# Editing a minibinder against an IrrE N-terminal-like domain

The target was an IrrE N-terminal-like domain-containing protein from Bacillaceae.

Target sequence: MLYIRQVEEIIKDTLLEHQLDINYEINNKLPAPMSYNVSTNTVNFNYLQINGYMSKIKVNEPEENIVKIILYHEIGYYLTFKKHKHDLRTLMYGEDEEIEELKSVIETNAWNYGRAFVPDHLLETYDLVREKDESLLQGLR

Starting binder: QKYLDKKLAFQLEPGNLDKIAKIVLEIGNSEEIKKILKEFFKNHKFSESEPAKNLKEQIEKPDYDKLIKAARKRIEKALSQ

Folding the sequences together gives this model.
């Protein structure tokens, strides 16, 4: 189990290591482990949600590395919103099918872009976490 | 089956339709809602990052009628469940 300050330091150090100008902020009300806020360019994180997430995915990897993997996915959101002019109005007032299709594209891009940051020895774990995350989504039907 | 409760997420603000739906529920009057939304979008501070600039460009002139309609549609779905 990681303490909140350890999680914060992992996030800070990882963003600095990759020279990413992305803010980070604790949000104890966030209903997810992390969330990238497009308008503020900020990765929000919830320490309790991160620990709960790690318990659910149950990968055999040091917790510090799982936090990095979660963060690389959020960096992937930053990159897809930076590199693509997604039709964000679709998320505001599109039909349900259009919204779900765009969210699927954004999610796929996030995992794919985030993968570029993953050191070679964590790539297998990154792909496993992605697979387990997708299974969690299907299980929430 | 909806894709709900994804543990890893992203957020748009001020384009968060759930917040807009709350305003729509509380006010009810379309012209008053438009006034409130215009002020909300006008006063929102965007970062200078490329993602934030792109979002700002797309929502600086939103279609308020479509926003209100989408918010009401979501409220109607929620009430029918």
């Amino acid at each position: 189990m990681l303490y909140i300050r350890q999680v914060e330091e992992i996030i800070k150090d990882t963003l600095l290591e990759h020279q990413l100008d992305i803010n980070y902020e604790i949000n104890n009300k966030l209903p997810a482990p992390m969330s990238y806020n497009v308008s503020t360019n900020t990765v929000n994180f919830n320490y309790l949600q991160i620990n709960g997430y790690m318990s659910k995915i149950k990968v055999n990897e040091p917790e510090e590395n799982i936090v990095k993997i979660i963060l690389y996915h959020e960096i992937g959101y930053y990159l897809t919103f930076k590199k693509h002019k997604h039709d964000l109005r679709t998320l505001m007032y599109g039909e349900d099918e259009e919204i779900e299709e765009l969210k699927s594209v954004i999610e796929t891009n996030a995992w794919n872009y985030g993968r570029a940051f993953v050191p070679d020895h964590l790539l297998e774990t990154y792909d496993l976490v992605r697979e387990k995350d997708e299974s969690l989504l299907q299980g929430l039907r | 089956q909806k894709y709900l409760d994804k543990k890893l997420a992203f957020q748009l603000e001020p384009g968060n339709l759930d917040k807009i739906a709350k305003i729509v529920l509380e006010i009810g009057n379309s012209e008053e809602i438009k006034k409130i939304l215009k002020e909300f979008f006008k006063n929102h501070k965007f970062s200078e990052s490329e993602p934030a600039k792109n979002l700002k460009e797309q929502i600086e002139k939103p279609d308020y009628d479509k926003l209100i309609k989408a918010a009401r549609k979501r409220i109607e779905k929620a009430l029918s469940q």

Every structure and effect described here was predicted by computation, and none was tested in an experiment.

## The first helix and the loops

Following the binder edits leucine 8 to histidine, phenylalanine 10 to tryptophan and serine 47 to glutamate, predicted binding was reduced. In the starting design, Leu8 and Phe10 in helix 1 lay against largely hydrophobic target residues, including Ile70 and Phe81 respectively, while Ser47 made a backbone hydrogen bond with target Ser39. The candidate could not be placed reliably, leaving the cause open.

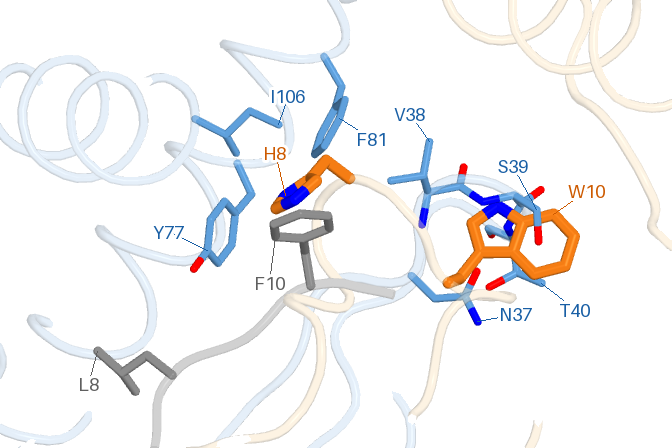
Phenylalanine 10 to tryptophan and leucine 8 to histidine near target Tyr77 and Phe81, with old side chains gray, new ones orange and target residues blue. Here and below, any dashes link polar atoms that lie close in one sampled model; a bond that most other predictions lack is treated as absent in the text.

Modelled binding under phenylalanine 46 to leucine and serine 47 to leucine was impaired. The original loop residues rested on target Ser39 and Thr40. Leucines may suit that small, polar patch poorly, but no dependable structure emerged to show it.

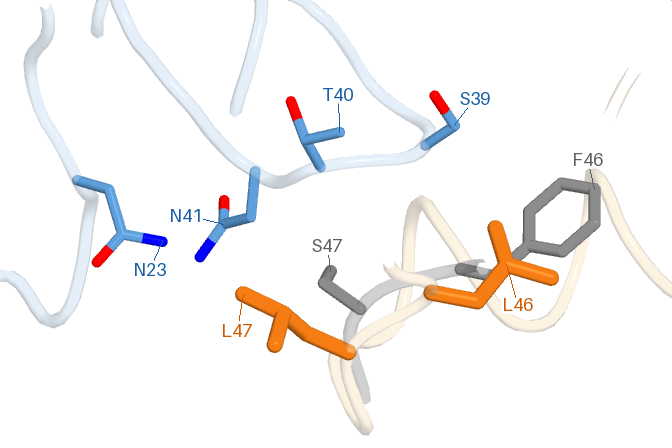
Serine 47 to leucine and phenylalanine 46 to leucine, with target Ser39, Thr40 and Asn41.

The thing to know about leucine 12 to methionine, leucine 17 to alanine and arginine 74 to phenylalanine is that they greatly weakened the predicted interaction. Binder Leu12 had touched target Val38 and Leu91, and Leu17 target Met92, while Arg74 had no stable partner. Lost hydrophobic contact is plausible, though the new arrangement was uncertain.

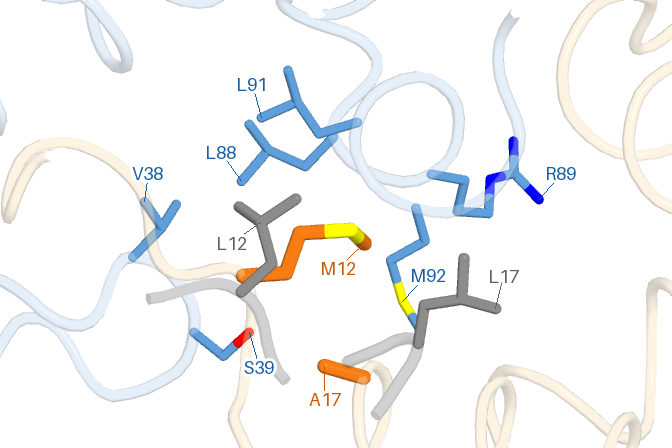
Leucine 12 to methionine and leucine 17 to alanine, with target Val38, Leu91 and Met92.

Following glutamate 13 to glutamine and lysine 61 to alanine, computed binding was essentially unaltered. The binder shifted: position 13 lost its backbone hydrogen bond to target Ser39, while Ala61 gained one to target Arg89. Such exchanges may have cancelled out, and the starting design remained the running best.

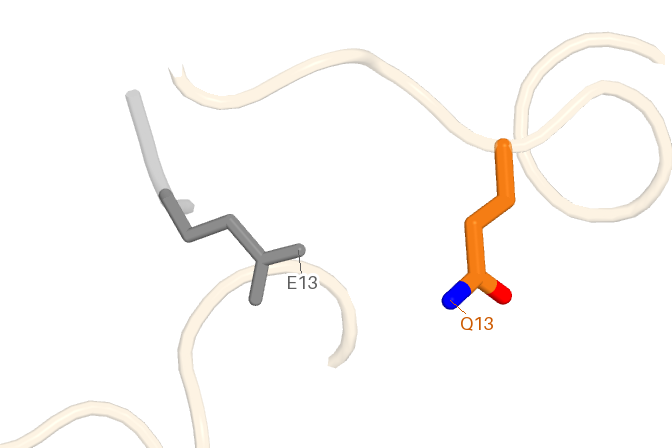
Glutamate 13 to glutamine, with no target residue close enough to show.

Predicted binding under alanine 9 to leucine and leucine 12 to methionine was preserved. Binder position 9 traded backbone hydrogen bonds with target Met34 and Tyr36 for packing against Ser35 and Asn37. Position 12 moved from target Val38 and Leu91 to Met92, another hydrophobic partner. Neither edit was kept.

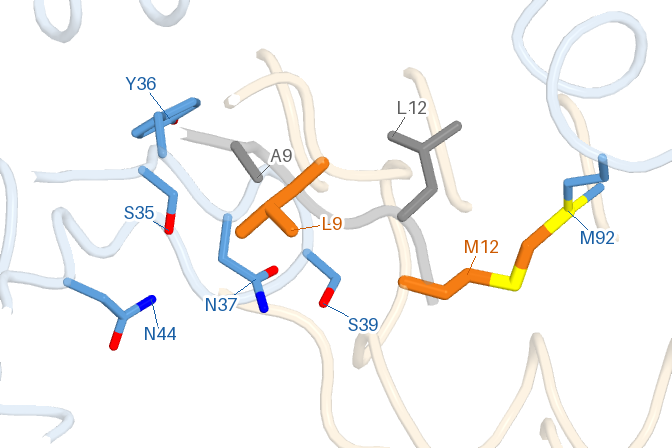
Alanine 9 to leucine and leucine 12 to methionine, with target Ser35, Asn37 and Met92.

## Helix 4 and its neighbors at the interface

Together, alanine 9 to leucine, asparagine 54 to histidine and aspartate 63 to glutamate weakened the modelled interaction. In the repositioned binder, Leu9 only grazed the target, His54 still met target Lys85, and Glu63 left target Tyr93. It formed a salt bridge with target Arg89, but repulsion from nearby Asp87 may have offset that attraction.

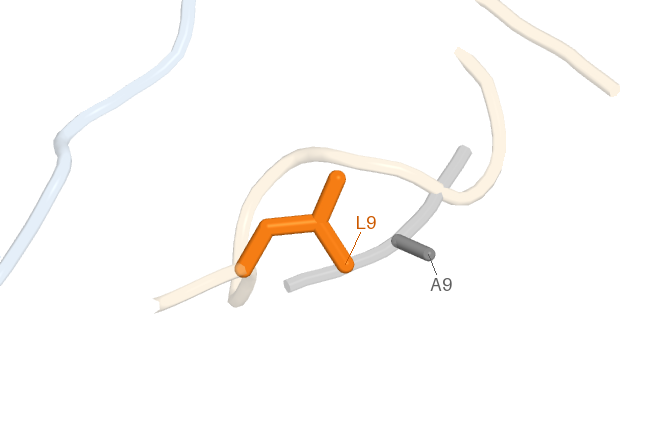
Alanine 9 to leucine, with no target residue in range.

Following lysine 61 to tryptophan and lysine 66 to methionine, expected binding was reduced. Despite its bulk, Trp61 merely brushed target Arg89, as the lysine had. Met66 lost the contact Lys66 had made with target Tyr93. Lysine's long carbon chain can lie along an aromatic ring, so that loss may have mattered.

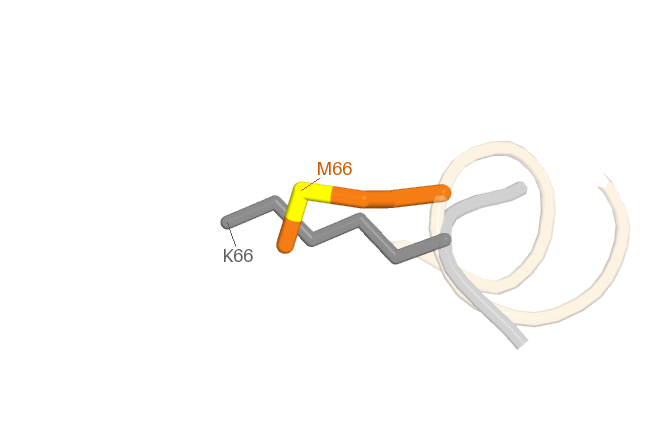
Lysine 66 to methionine, with no target residue near enough to draw.

Computed binding under leucine 8 to isoleucine, leucine 17 to phenylalanine and proline 51 to valine was impaired. The compact ring of binder Pro51 had nestled among target Tyr78, Phe81 and Lys82, and both leucines had hydrophobic partners. The replacements were all nonpolar too, suggesting that shape mattered, but the candidate had no trustworthy placement.

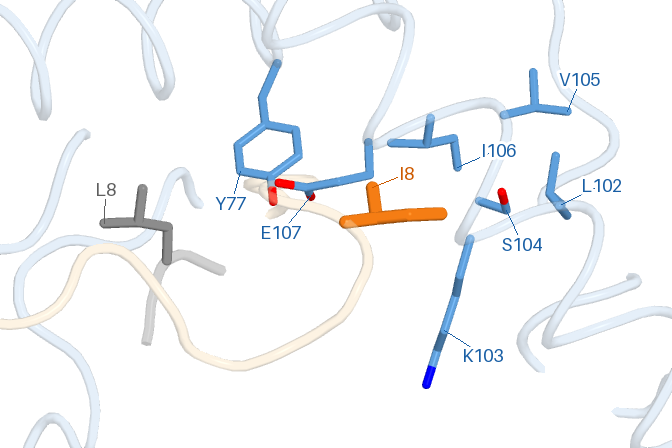
Leucine 8 to isoleucine, with target Tyr77, Lys103 and Ile106.

The thing to know about glutamine 1 to glutamate and aspartate 5 to tryptophan is that they left the predicted interaction about the same. Binder Gln1 had no lasting contact and Asp5 only skimmed target Leu140. Although the binder shifted, neither replacement found a steady partner, so there was probably little to gain or lose.

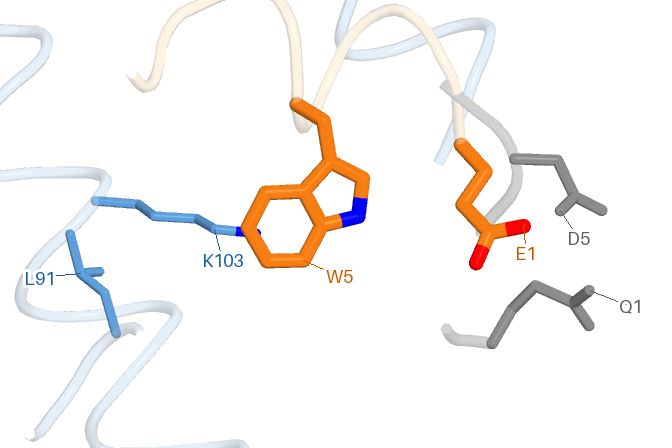
Aspartate 5 to tryptophan and glutamine 1 to glutamate, with target Leu91 and Lys103.

## Around target Ser39, Phe81 and Tyr93

Following glutamate 13 to serine and aspartate 63 to leucine, modelled binding was sharply reduced. Both were binder loop residues: Glu13 had hydrogen-bonded through its backbone to target Ser39, and Asp63 had leaned on target Tyr93. The edits removed negative charge, but without a reliable complex the contacts could not explain so large a drop.

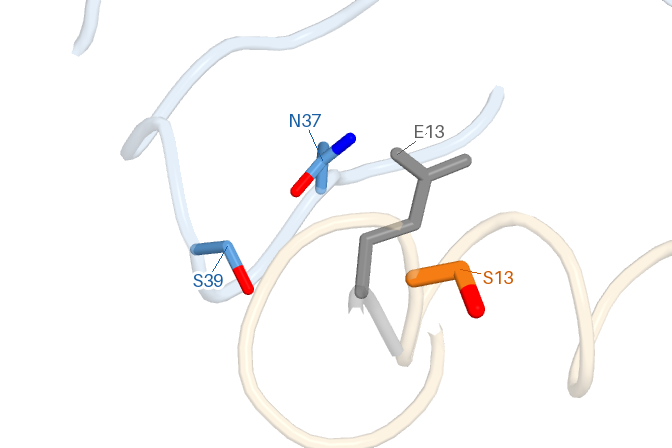
Glutamate 13 to serine, with target Asn37 and Ser39.

Predicted binding under glutamine 1 to glutamate, leucine 8 to isoleucine and proline 51 to aspartate was impaired. A charged aspartate would plausibly fit poorly where binder Pro51 had met the rings of target Tyr78 and Phe81. However, the new geometry was unresolved, and both Pro51 replacements came with Ile8, so their effects could not be separated.

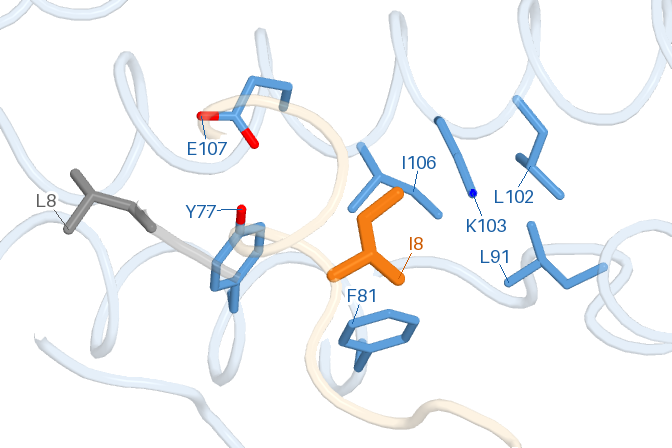
Leucine 8 to isoleucine, with target Tyr77, Phe81 and Ile106.

Together, lysine 45 to tyrosine and proline 62 to valine greatly strengthened the predicted interaction. In the binder's loops, Lys45 had hardly reached target Ser39 and Pro62 had no steady partner. Now Tyr45 lay against target Thr40 and Val62 against target Met92. Valine suits methionine's nonpolar side chain, and removing proline may also have let the loop adjust.

The binder shifted as well, bringing its Tyr3 onto target Ala32 and Pro33 and its Lys7 into a salt bridge with target Glu74. This candidate became the running best, carrying both edits forward.

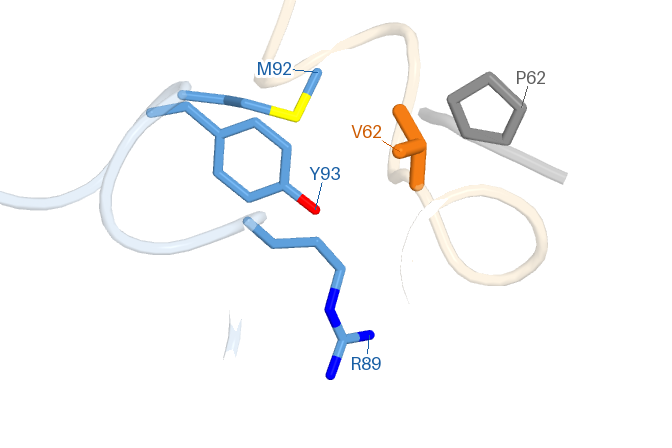
Proline 62 to valine, with target Arg89, Met92 and Tyr93.

Following glutamine 1 to methionine and asparagine 54 to aspartate, computed binding was essentially unaltered. Binder position 1 went from glancing contacts to none that persisted. Asn54 had hydrogen-bonded to the backbone of target Phe81 and Lys82, whereas aspartate, lacking the amide donor, only brushed the nearby loop. Those bonds seemed dispensable, and neither edit was kept.

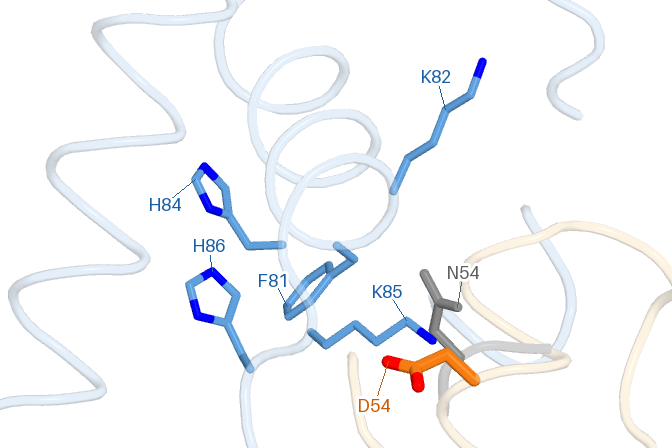
Asparagine 54 to aspartate, with target Phe81, Lys82 and Lys85.

Modelled binding under serine 30 to leucine, tyrosine 45 to lysine and lysine 77 to arginine was preserved. Binder position 30 stayed out of contact, position 45 lost target Thr40, and Arg77 gained a salt bridge with target Asp96. Undoing Tyr45 so cheaply hints that Val62 drove the earlier gain, though the new bridge may have compensated. The running best retained Tyr45.

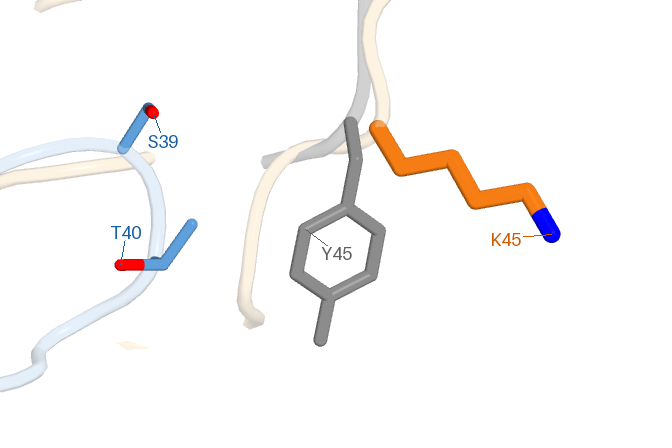
Tyrosine 45 to lysine, with target Ser39 and Thr40.

## Helices 1 and 5 and the adjoining loops

The thing to know about aspartate 5 to proline, serine 49 to alanine and leucine 67 to methionine is that they left the expected interaction much as it was. Ala49 still touched target Asn41, and Met67 kept the packing against target Met92 and Tyr93. As the binder shifted, position 5 swapped a salt bridge with target Lys103 for contact with Lys56 and Leu136. Binder Lys7 exchanged target Glu74 for Glu107 and Asp133, suggesting that other acidic partners could serve. These edits were not carried forward.

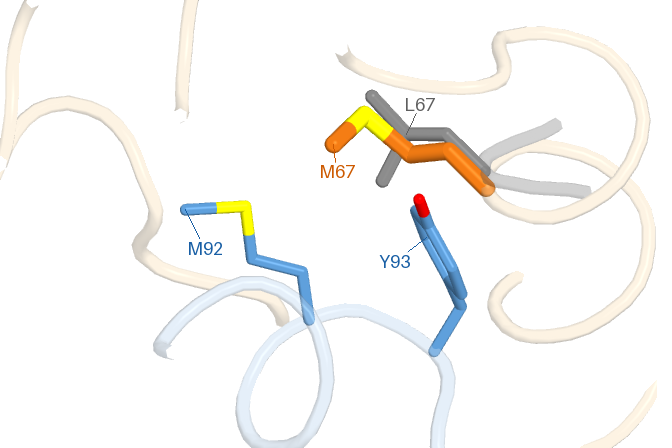
Leucine 67 to methionine, with target Met92 and Tyr93.

Following glutamine 11 to histidine, lysine 61 to arginine and leucine 67 to phenylalanine, predicted binding was reduced. Binder Gln11 had lain against target Tyr36 and Tyr77 and shared a backbone hydrogen bond with Val38, whereas the stiffer histidine made only faint contact. Position 61 lost its backbone hydrogen bond to target Arg89. Phe67 kept the leucine's partners, making the other edits likelier causes.

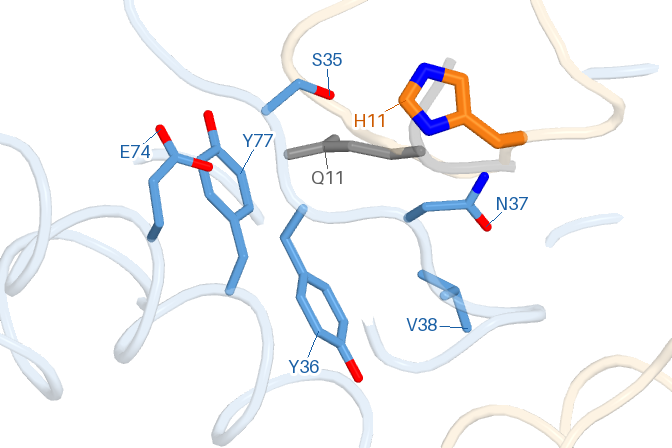
Glutamine 11 to histidine, with target Tyr36, Val38 and Tyr77.

Computed binding under lysine 7 to isoleucine, asparagine 54 to tyrosine and leucine 67 to proline was severely impaired. Binder Lys7 had offered its charge to target Glu74 and also touched Ala32, Ser35 and Tyr77, and isoleucine held none of these. Tyr54 still met target Lys85, and Pro67 target Met92 and Tyr93, although a proline may have strained helix 5.

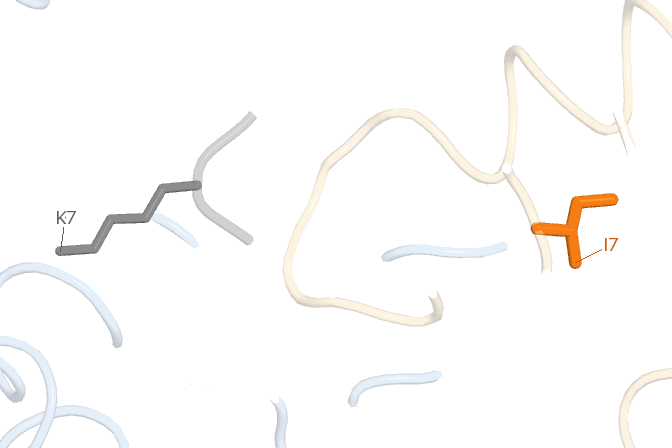
Lysine 7 to isoleucine, with no target residue close enough to appear.

Together, lysine 7 to leucine and alanine 70 to phenylalanine weakened the modelled interaction. Leu7 reached target Tyr77 and Lys103 but could not form a salt bridge, and the shifted binder's Tyr3 left target Ala32 and Pro33. Phe70 added target Met92 to the existing Tyr93 contact, apparently too little to compensate.

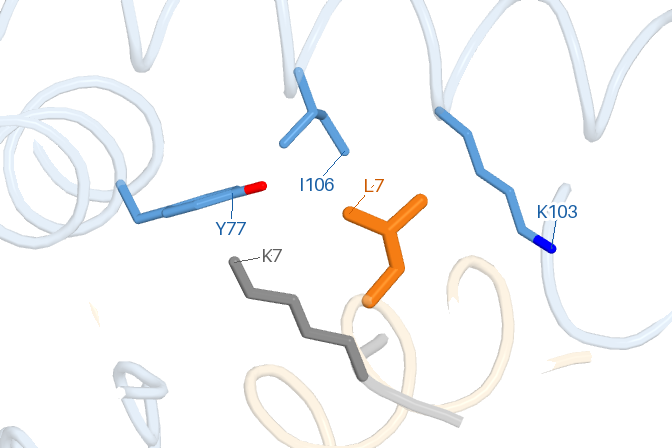
Lysine 7 to leucine, with target Tyr77, Lys103 and Ile106.

Following glutamine 11 to methionine, glycine 15 to methionine and serine 30 to aspartate, predicted binding was enhanced. Met11, flexible and unbranched like glutamine, kept the backbone hydrogen bond with target Val38 and the contact with Tyr77. Binder Gly15 had scarcely reached target Met92, whereas Met15 spread across Leu88, Arg89 and Met92. Asp30 had no steady partner. The added hydrophobic coverage is the likeliest explanation, though no candidate isolated it. All three edits joined the running best.

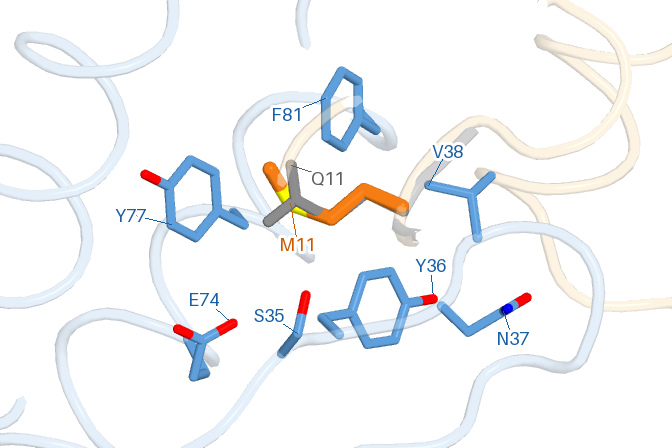
Glutamine 11 to methionine, with target Tyr36, Val38 and Tyr77.

## The whole interface

The best design overall carried Met11, Met15, Asp30, Tyr45 and Val62, and was predicted to bind far better than the start, with a confidently modelled interface.

Final binder: QKYLDKKLAFMLEPMNLDKIAKIVLEIGNDEEIKKILKEFFKNHYFSESEPAKNLKEQIEKVDYDKLIKAARKRIEKALSQ

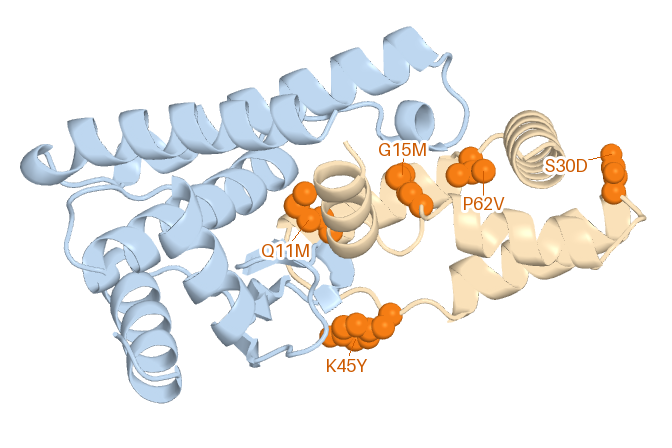
The final complex, with the target pale blue, the binder pale orange and side chains that differ from the start as orange spheres.

The predictions favor nonpolar side chains around target Met92. Both improvements added one from a binder loop, first Val62 and then Met15, although each arrived with other edits. Nearby, leucine or methionine at binder position 67 covered target Met92 and Tyr93, and binder Leu12 met target Val38, Phe81 and Leu88.

In helix 1, they favor a long, positive side chain at position 7, within reach of an acidic target residue such as Glu74. At position 11 they favor a flexible one that lies against target Tyr77 while the backbone pairs with Val38. They also favor keeping the compact Ser47 at target Ser39 and Thr40, and Pro51 against target Tyr78 and Phe81. Binder positions 1, 5 and 30 appeared permissive.

The predictions argue against hydrophobic replacements for binder Lys7, histidine at position 11, larger residues at 47, replacing Pro51 or Asp63, and proline within helix 5. Each warning comes from candidates with several edits, so each marks a likely risk rather than an isolated cause.